Student: The target is a bacterial type II toxin-antitoxin system PemK/MazF family toxin, with this sequence: MNDGATDGGGERPAPKGPLPEEKPQRVKPRIIAAPKIRQLYWCDFWRDSQLPEMWKTRPVVVVSYKNALHGPCLVVPTSTDPQDDNRWAYKLSSSVDGQTSWAVCNQPSTIAPSRLSQVRGKIPLVSEADFNEILARLMAWLPKPFDLEK

The starting minibinder is: GYDFDLKSPDAYADEANRLVEQLLAADNDKDFNAVLKKANALYKVIEAKSPGSKELYYVQVSFYVNIYLAYKRFRALYH

Structure prediction before any mutation:
């Protein structure tokens, strides 16, 4: 038996990934309609975050297309802290909830819409120009698609 | 192969979202890589068509980010 030379072409053993011991329950969304692309919402990030992961409740930009209220959606968080040392941040042209804000485009997250609540008043949109800058930074931050098969 | 001649940006979004769900559900290399191959093929079709459609470009970007995040999650869980 040829066990002394692992012959899987350098393949790693099948992983033992962590599985949750208890499946979390679905939480009822506070919003009524599915979040739409370019909309701003308050997002409750996870309570067990470890820095530098996003934490707290903060505004996010919805960047995924054709979301469902009970399905996941993709968001980019905002910050009111100046981002001069983050090439992946984009200063929004309008304030968010009265505060100068940056889209932190190197920290996209998939979240449940139950984490979202409305920013005051009607649901604000980032401008199309701001949104295009966010998308450009998302695409520039990530590896090109051909690298995803590695 | 794969047949990705779909009729609208919404149809492409539906198929992209379905593949992302399958990537997130996979728990072994064989299944993950099979779905990833299909996802990459769909991405190339979307990318080729998106210069003519703003909505399809939105699908392209979110699909790309979702594939990347699913890949990182799979690596973290199983490698």
């Amino acid at each position: 038996m040829n066990d002394g030379a692992t012959d899987g072409g350098g393949e790693r053993p099948a992983p033992k990934g962590p599985l949750p011991e208890e499946k979390p329950q679905r939480v009822k969304p506070r919003i009524i309609a599915a979040p739409k692309i370019r909309q701003l919402y308050w997002c409750d990030f996870w309570r067990d975050s470890q820095l530098p992961e996003m934490w707290k409740t903060r505004p996010v930009v919805v960047v995924s297309y054709k979301n469902a209220l009970h399905g996941p959606c993709l968001v980019v968080p905002t910050s009111t802290d100046p981002q001069d040392d983050n090439r992946w941040a984009y200063k929004l042209s309008s304030s968010v909830d009265g505060q100068t804000s940056w889209a932190v485009c190197n920290q996209p997250s998939t979240i449940a819409p139950s984490r979202l609540s409305q920013v005051r008043g009607k649901i604000p949109l980032v401008s199309e120009a701001d949104f295009n800058e966010i998308l450009a930074r998302l695409m520039a931050w990530l590896p090109k698609p051909f690298d995803l098969e590695k | 192969g794969y047949d990705f001649d779909l009729k609208s940006p919404d149809a492409y979004a539906d198929e992209a979202n379905r593949l992302v769900e399958q990537l997130l559900a996979a728990d072994n290399d064989k299944d993950f890589n099979a779905v990833l191959k299909k996802a990459n093929a769909l991405y190339k079709v979307i990318e080729a068509k998106s210069p003519g459609s703003k909505e399809l470009y939105y699908v392209q970007v979110s699909f790309y980010v979702n594939i990347y995040l699913a890949y990182k999650r799979f690596r973290a869980l199983y490698h």

Tutor: Every structure and binding outcome here comes from prediction, and none from measurement.

Student: What does Asn40Lys do in the binder's second helix?

Tutor: This candidate is expected to be a stronger binder than the start, and it becomes the incumbent. Asn40 hydrogen-bonds to the target's Glu149, whereas lysine lies against the target's Leu148. Its long carbon chain may suit leucine, and its charge may suit the acidic residues nearby, though no salt bridge appears.

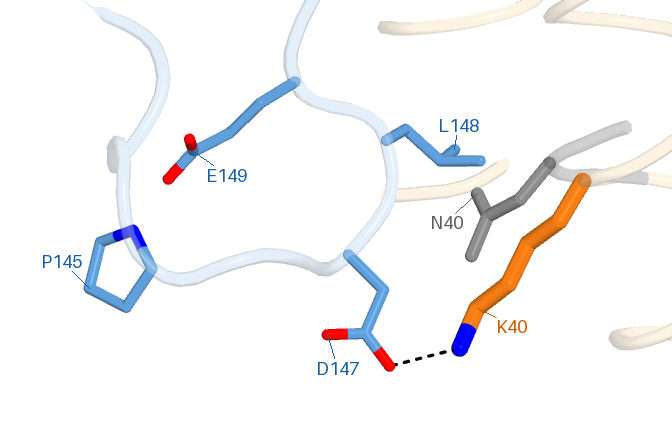
Asn40Lys, with the old side chain in gray, the new one in orange, and target residues including Leu148 and Glu149 in blue. Throughout, dashed lines are the polar contacts of just the one model drawn; the description keeps to bonds found in a majority of the models.

Student: What about Ala13Met, Lys40Tyr and Tyr68Arg together?

Tutor: A far weaker binder is expected, with no reliable placement on the target. In the incumbent, Ala13 meets the target's Tyr65 and Lys66, Lys40 meets its Leu148, and Tyr68 covers its Trp141, Leu142 and Pro143. Putting a charge on that last, nonpolar patch could be costly, but any of the substitutions might be responsible.

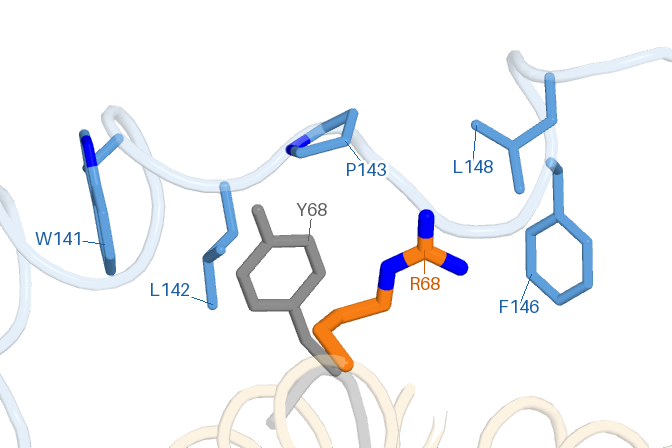
Tyr68Arg beside the target's Trp141, Leu142 and Pro143.

Student: How does Glu47Gln with Tyr71Phe compare?

Tutor: It is expected to bind about as well as the incumbent, which stays. Glu47 has no lasting target contact, and glutamine only grazes the target's Glu149. Either ring at binder position 71 rests against the target's Phe146, so the hydroxyl seems dispensable.

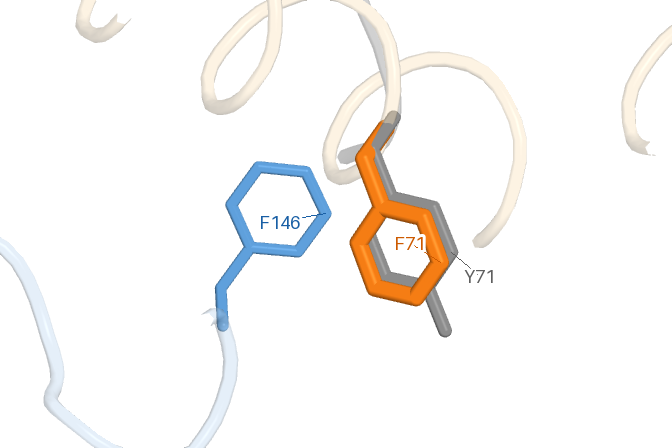
Tyr71Phe with the target's Phe146.

Student: And Ile67Pro, in the binder's third helix?

Tutor: That is expected to be a far weaker binder, and the complex has no dependable pose. Ile67 makes a nonpolar contact with the target's Phe146. Proline lacks the backbone hydrogen a helix needs, so it probably distorts the helix that carries much of the interface.

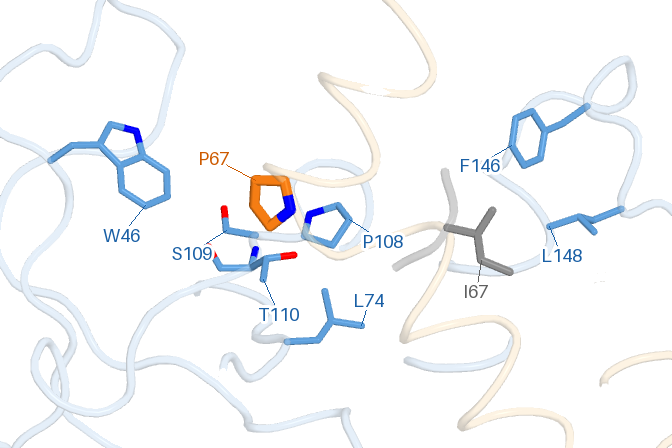
Ile67Pro overlaid on the incumbent's pose, near the target's Phe146 and Leu148.

Student: What happens with Val65Ile and Ile67Met?

Tutor: The pair is expected to make a far weaker binder. Val65 nestles among the target's Leu74, Pro108, Leu138 and Leu142; isoleucine keeps the leucines but loses Pro108. Met67 touches the target's Leu148 instead of Phe146. The binder's first helix also loses Asn17's hydrogen bond to the target's Lys66 backbone, and the contacts of Glu21 and Leu24 with the target's Pro72. Either substitution could be shifting a snug fit.

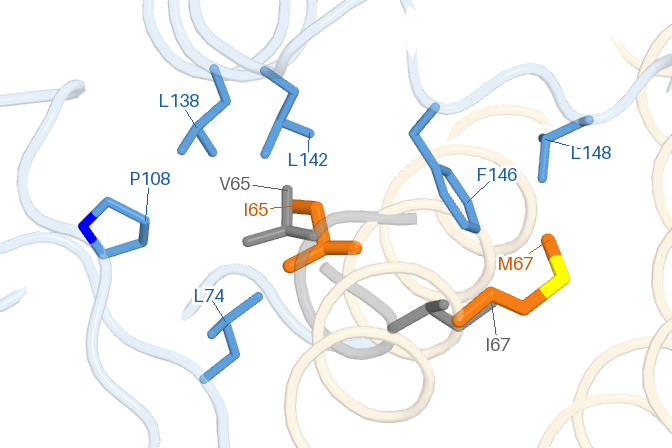
Val65Ile and Ile67Met among the target's Leu74, Pro108, Leu138, Leu142, Phe146 and Leu148.

Student: What does Tyr68Gly do alone?

Tutor: It is expected to give a far weaker binder. The tyrosine spans the target's Trp141, Leu142 and Pro143, while glycine scarcely reaches Leu142. The binder's Tyr64 gains contacts, but its Leu24 and Asn66 lose theirs. The likely cost is an uncovered hydrophobic patch, and glycine may also loosen the helix.

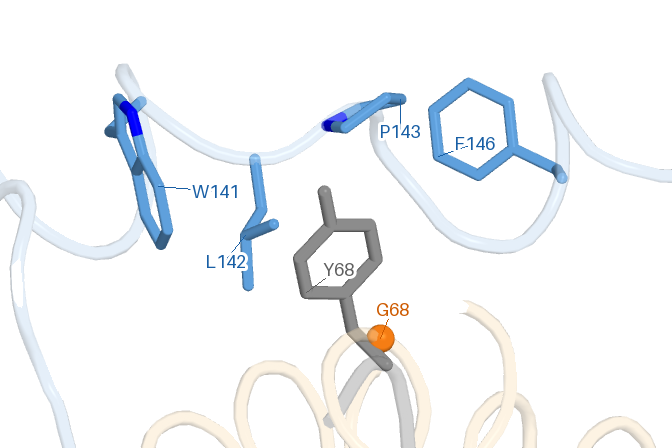
Tyr68Gly against the target's Trp141, Leu142 and Pro143.

Student: How about Asp10Thr with Leu36Met?

Tutor: Expect a weaker binder. Asp10 hydrogen-bonds to the target's Tyr65 and touches its Lys66; threonine keeps only the lysine contact. The binder's Glu55 and Tyr58 also come away from that tyrosine. Met36 merely brushes the target's Phe146, where Leu36 has no stable contact. Losing the hold on the target's Tyr65 is a plausible cause, though neither substitution is isolated.

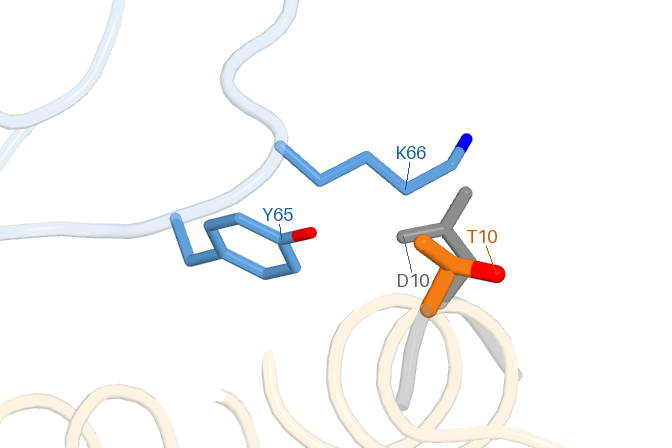
Asp10Thr beside the target's Tyr65 and Lys66.

Student: What comes of Asn17Ser and Tyr57Trp?

Tutor: This candidate is expected to be a weaker binder than the incumbent. Asn17 hydrogen-bonds to the backbone of the target's Lys66, which serine seems too short to reach. At binder position 57, the larger ring trades the target's Leu135 for Met139. The binder's Leu24 also leaves the target's Pro72, so the loss could arise in either helix.

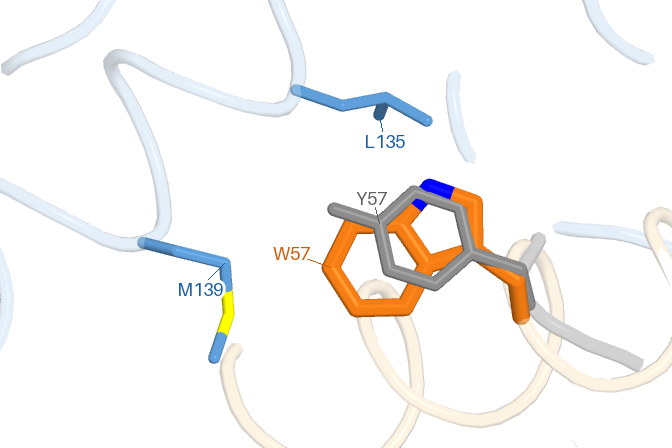
Tyr57Trp near the target's Leu135 and Met139.

Student: Suppose we take Val65Asn, Asn66Ala and Tyr71His.

Tutor: Then a far weaker binder is expected, with no trustworthy docking. Asparagine puts a polar group where Val65 fills a hydrophobic pocket. Alanine cannot make Asn66's hydrogen bond to the target's Thr110, and histidine offers the target's Phe146 a more polar ring. The pocket is my main suspect, but these effects cannot be separated.

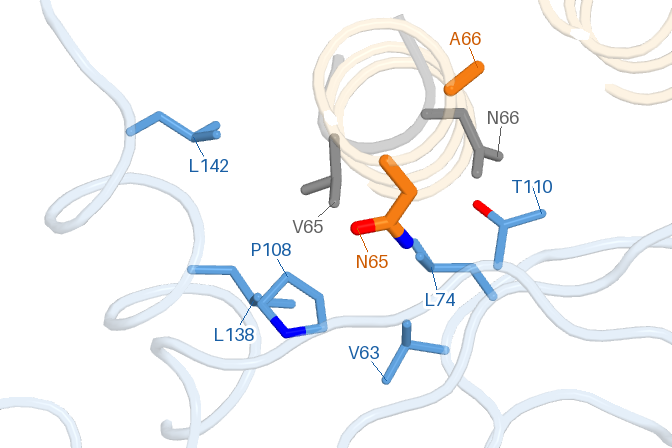
Val65Asn and Asn66Ala overlaid on the incumbent's pose, near the target's Leu74, Pro108, Thr110 and Leu142.

Student: And Asn17Tyr with Val61Trp?

Tutor: Together they are expected to make a far weaker binder, whose position on the target is uncertain. Val61 fits against the target's Leu135, Leu138 and Met139, where tryptophan may be too bulky. Tyrosine also replaces the amide that Asn17 uses to bond to the target's backbone. Crowding at either site could explain it.

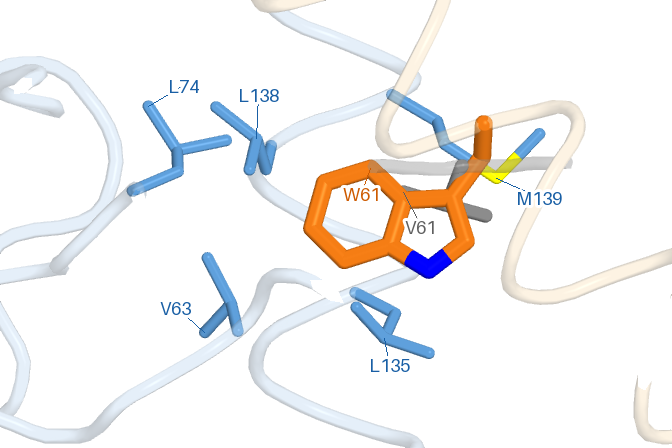
Val61Trp beside the target's Leu135, Leu138 and Met139.

Student: What about Glu21Met, Val59Ala and Val65Asp?

Tutor: This one is expected to be a far weaker binder, and no convincing pose emerges. In the incumbent, Glu21 touches the target's Pro72 and Val59 touches its Tyr65. Aspartate at binder position 65 would bury a charge among the target's leucines. That is usually costly, although the other substitutions may contribute.

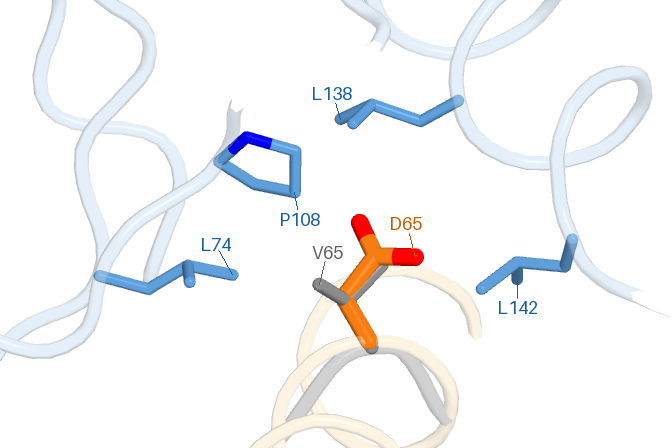
Val65Asp overlaid on the incumbent's pose, among the target's Leu74, Pro108, Leu138 and Leu142.

Student: How do Ala13Leu, Leu24Asn and Ser62Asn fare?

Tutor: The expected result is a far weaker binder. Leu13 still meets the target's Tyr65 and Lys66, but Asn24 gives up the leucine's contact with the target's Pro72. Asn62 stays against the target's Ser64 and adds a hydrogen bond to its Val63 backbone. The binder's Asp10 takes over Asp14's salt bridge to the target's Lys66 and loses its own bond to the target's Tyr65. A disturbed first helix may outweigh the added hydrogen bond.

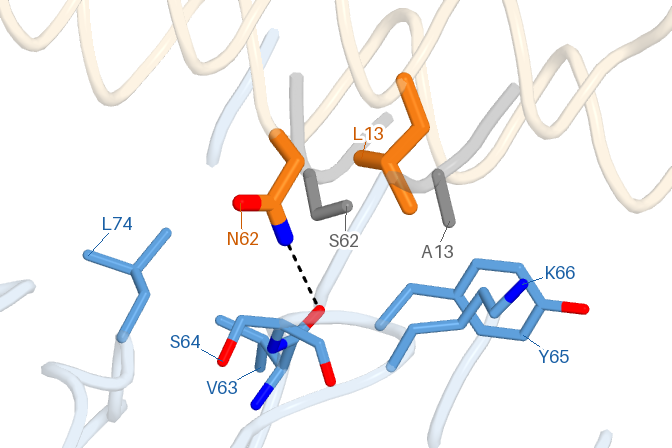
Ser62Asn and Ala13Leu along the target's Val63, Ser64, Tyr65 and Lys66.

Student: What do Glu21Asp and Lys40Gln do?

Tutor: They are expected to yield a weaker binder. The shorter Asp21 no longer holds the target's Pro72, and the binder's Leu24 loses it too. Gln40 leaves the target's Leu148 for Phe146 and a hydrogen bond to the Pro145 backbone, while the binder's Tyr64 and Asn66 shed contacts. Both the shortened reach and the lost positive charge could matter.

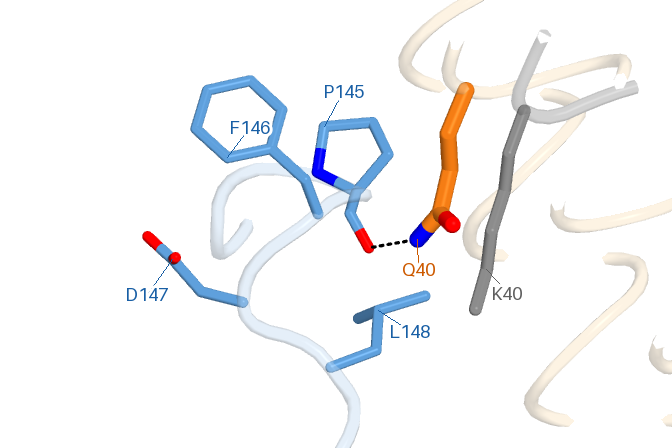
Lys40Gln near the target's Pro145, Phe146 and Leu148.

Student: What about Ser62Asn paired with Tyr64Arg?

Tutor: This is expected to be a stronger binder, and it takes over as incumbent. Asn62 touches the target's Ser64, as serine does. Arg64 keeps the tyrosine's contacts with the target's Met139 and Leu142 and the hydrogen bond to its Pro143 backbone, but drops Phe146 and Leu148. The binder's Pro9 gains the target's Tyr65, while its Asn17, Glu21 and Leu24 lose contacts. Arginine can offer both a nonpolar stem and a hydrogen-bonding tip, but the contacts do not explain the gain.

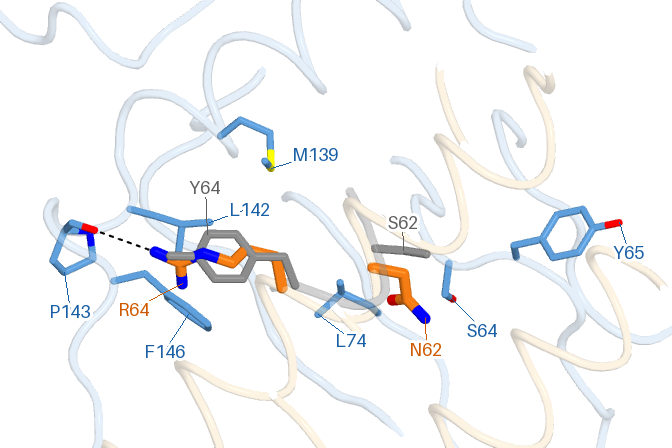
Tyr64Arg and Ser62Asn with the target's Ser64, Met139, Leu142 and Pro143.

Student: And Ser8Thr with Asn66Gln?

Tutor: No real change in binding is expected, so neither is adopted here. Binder position 8 sits in a loop and makes no lasting target contact with either residue. Asn66 now only skims the target's Leu74 and Thr110, while the longer glutamine hydrogen-bonds to Thr110. That bond and some gains elsewhere bring no clear predicted advantage.

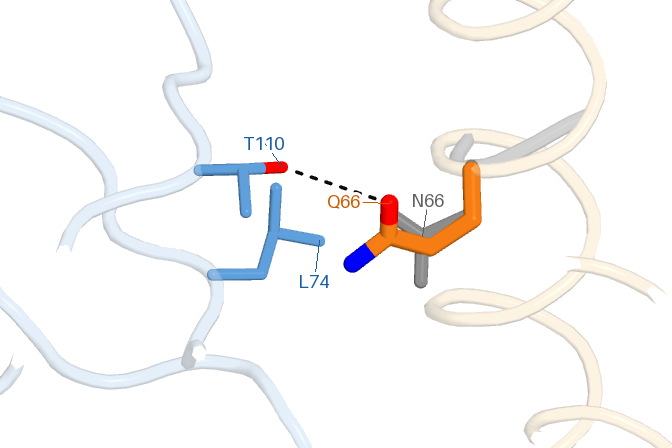
Asn66Gln beside the target's Leu74 and Thr110.

Student: What if Ser8Thr and Asn66Gln come with Asn62Ser?

Tutor: That candidate is expected to be a stronger binder and becomes the incumbent, carrying all three substitutions. Thr8 stays clear of the target, Ser62 keeps the contact with the target's Ser64, and Gln66 leans on the target's Leu74. The binder's Asn17 now bonds to the backbone of the target's Tyr65 and Lys66, and Glu21 regains the target's Pro72, though Pro9 and Tyr58 lose the target's Tyr65. Only Ser62 distinguishes this from the previous candidate, so the smaller residue helps in this setting, perhaps by letting the first helix settle.

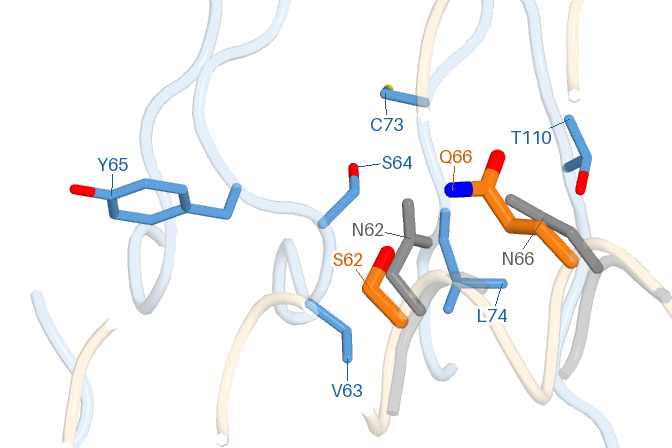
Asn62Ser and Asn66Gln near the target's Ser64, Leu74 and Thr110.

Student: What does Glu21Arg do?

Tutor: It is expected to be neither a stronger nor a weaker binder, so Glu21 stays. Both side chains lie against the target's Pro72. Since reversing the charge matters so little, the contact probably depends on a long enough stem, which fits the shorter aspartate losing it.

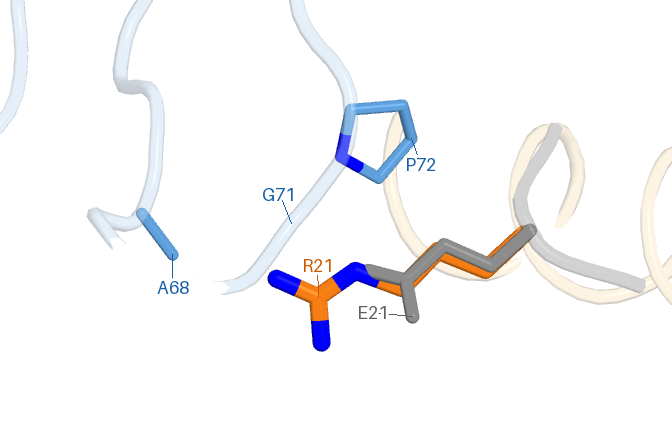
Glu21Arg beside the target's Gly71 and Pro72.

Student: How about Tyr58Leu and Arg64Tyr?

Tutor: A weaker binder is expected. Tyr58 reaches the target's Ile37, Phe131 and Leu135; leucine keeps Ile37 and picks up the target's Tyr65, but misses the rest. Tyr64 spreads over the target's Met139, Leu142, Phe146 and Leu148, yet lacks arginine's hydrogen bond to the Pro143 backbone. The binder's Asn17, Tyr57 and Val61 also lose contacts. The result fits a preference for Tyr58, Arg64 or both.

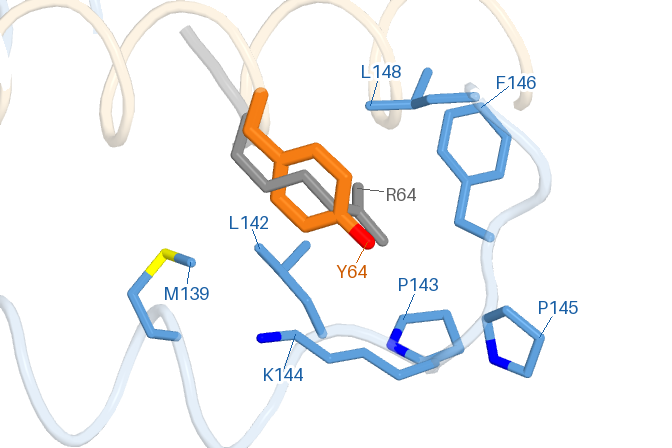
Arg64Tyr near the target's Met139, Leu142, Pro143 and Phe146.

Student: And Lys40Asn with Tyr68Phe?

Tutor: Binding is expected to be about the same, and the incumbent stands. Phenylalanine covers the target's Trp141, Leu142 and Pro143 just as tyrosine does, suggesting that the ring is what counts. Asn40 touches the target's Glu149 where Lys40 now touches Phe146, and the binder's Leu36 gains the target's Leu148. Lysine's earlier advantage may depend on its surroundings, or the substitutions may offset each other.

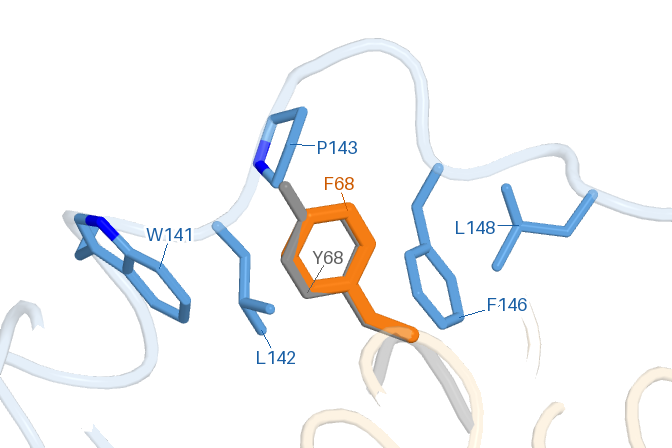
Tyr68Phe against the target's Trp141, Leu142 and Pro143.

Student: Which design is best overall?

Tutor: The incumbent, which differs from the start by Ser8Thr, Asn40Lys, Tyr64Arg and Asn66Gln. It is expected to be a far stronger binder than the start, and its interface is predicted with confidence. Its sequence is: GYDFDLKTPDAYADEANRLVEQLLAADNDKDFNAVLKKAKALYKVIEAKSPGSKELYYVQVSFRVQIYLAYKRFRALYH

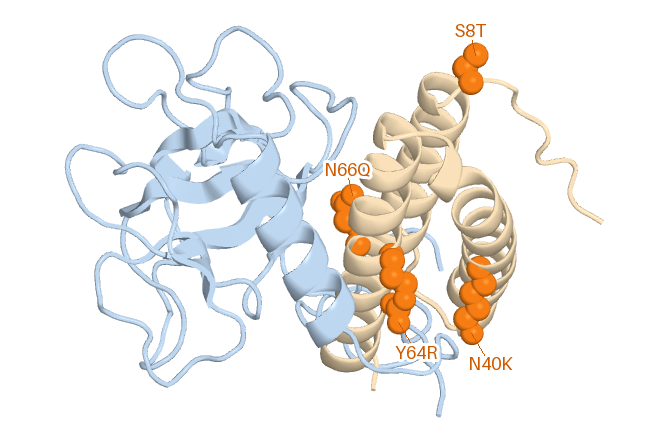
The final complex, with the target in pale blue, the binder in pale orange, and side chains that differ from the start as orange spheres.

Student: What does this target want from a binder?

Tutor: The predictions favor an unbroken third helix laid along the target's hydrophobic surface. Compact nonpolar residues, the binder's Val61 and Val65, fit against the target's Leu74, Pro108, Leu135, Leu138, Met139 and Leu142. Aromatic rings flank them: Tyr58 by the target's Ile37 and Phe131, and tyrosine or phenylalanine at binder position 68 over the target's Trp141, Leu142 and Pro143. The best design also has a small serine at 62, arginine at 64 bonding to the target's backbone, and Ile67 and Lys40 against the target's Phe146.

The binder's first helix supplies a polar grip, with Asp10, Asp14 and Asn17 holding the target's Tyr65 and Lys66. A long side chain of either charge at binder position 21 joins Leu24 on the target's Pro72.

The predictions disfavor proline at binder position 67 and glycine at 68. More tentatively, because those substitutions come in combinations, they disfavor extra bulk at 61 or 65, polar or charged groups at 65, and changes that loosen the first helix's grip.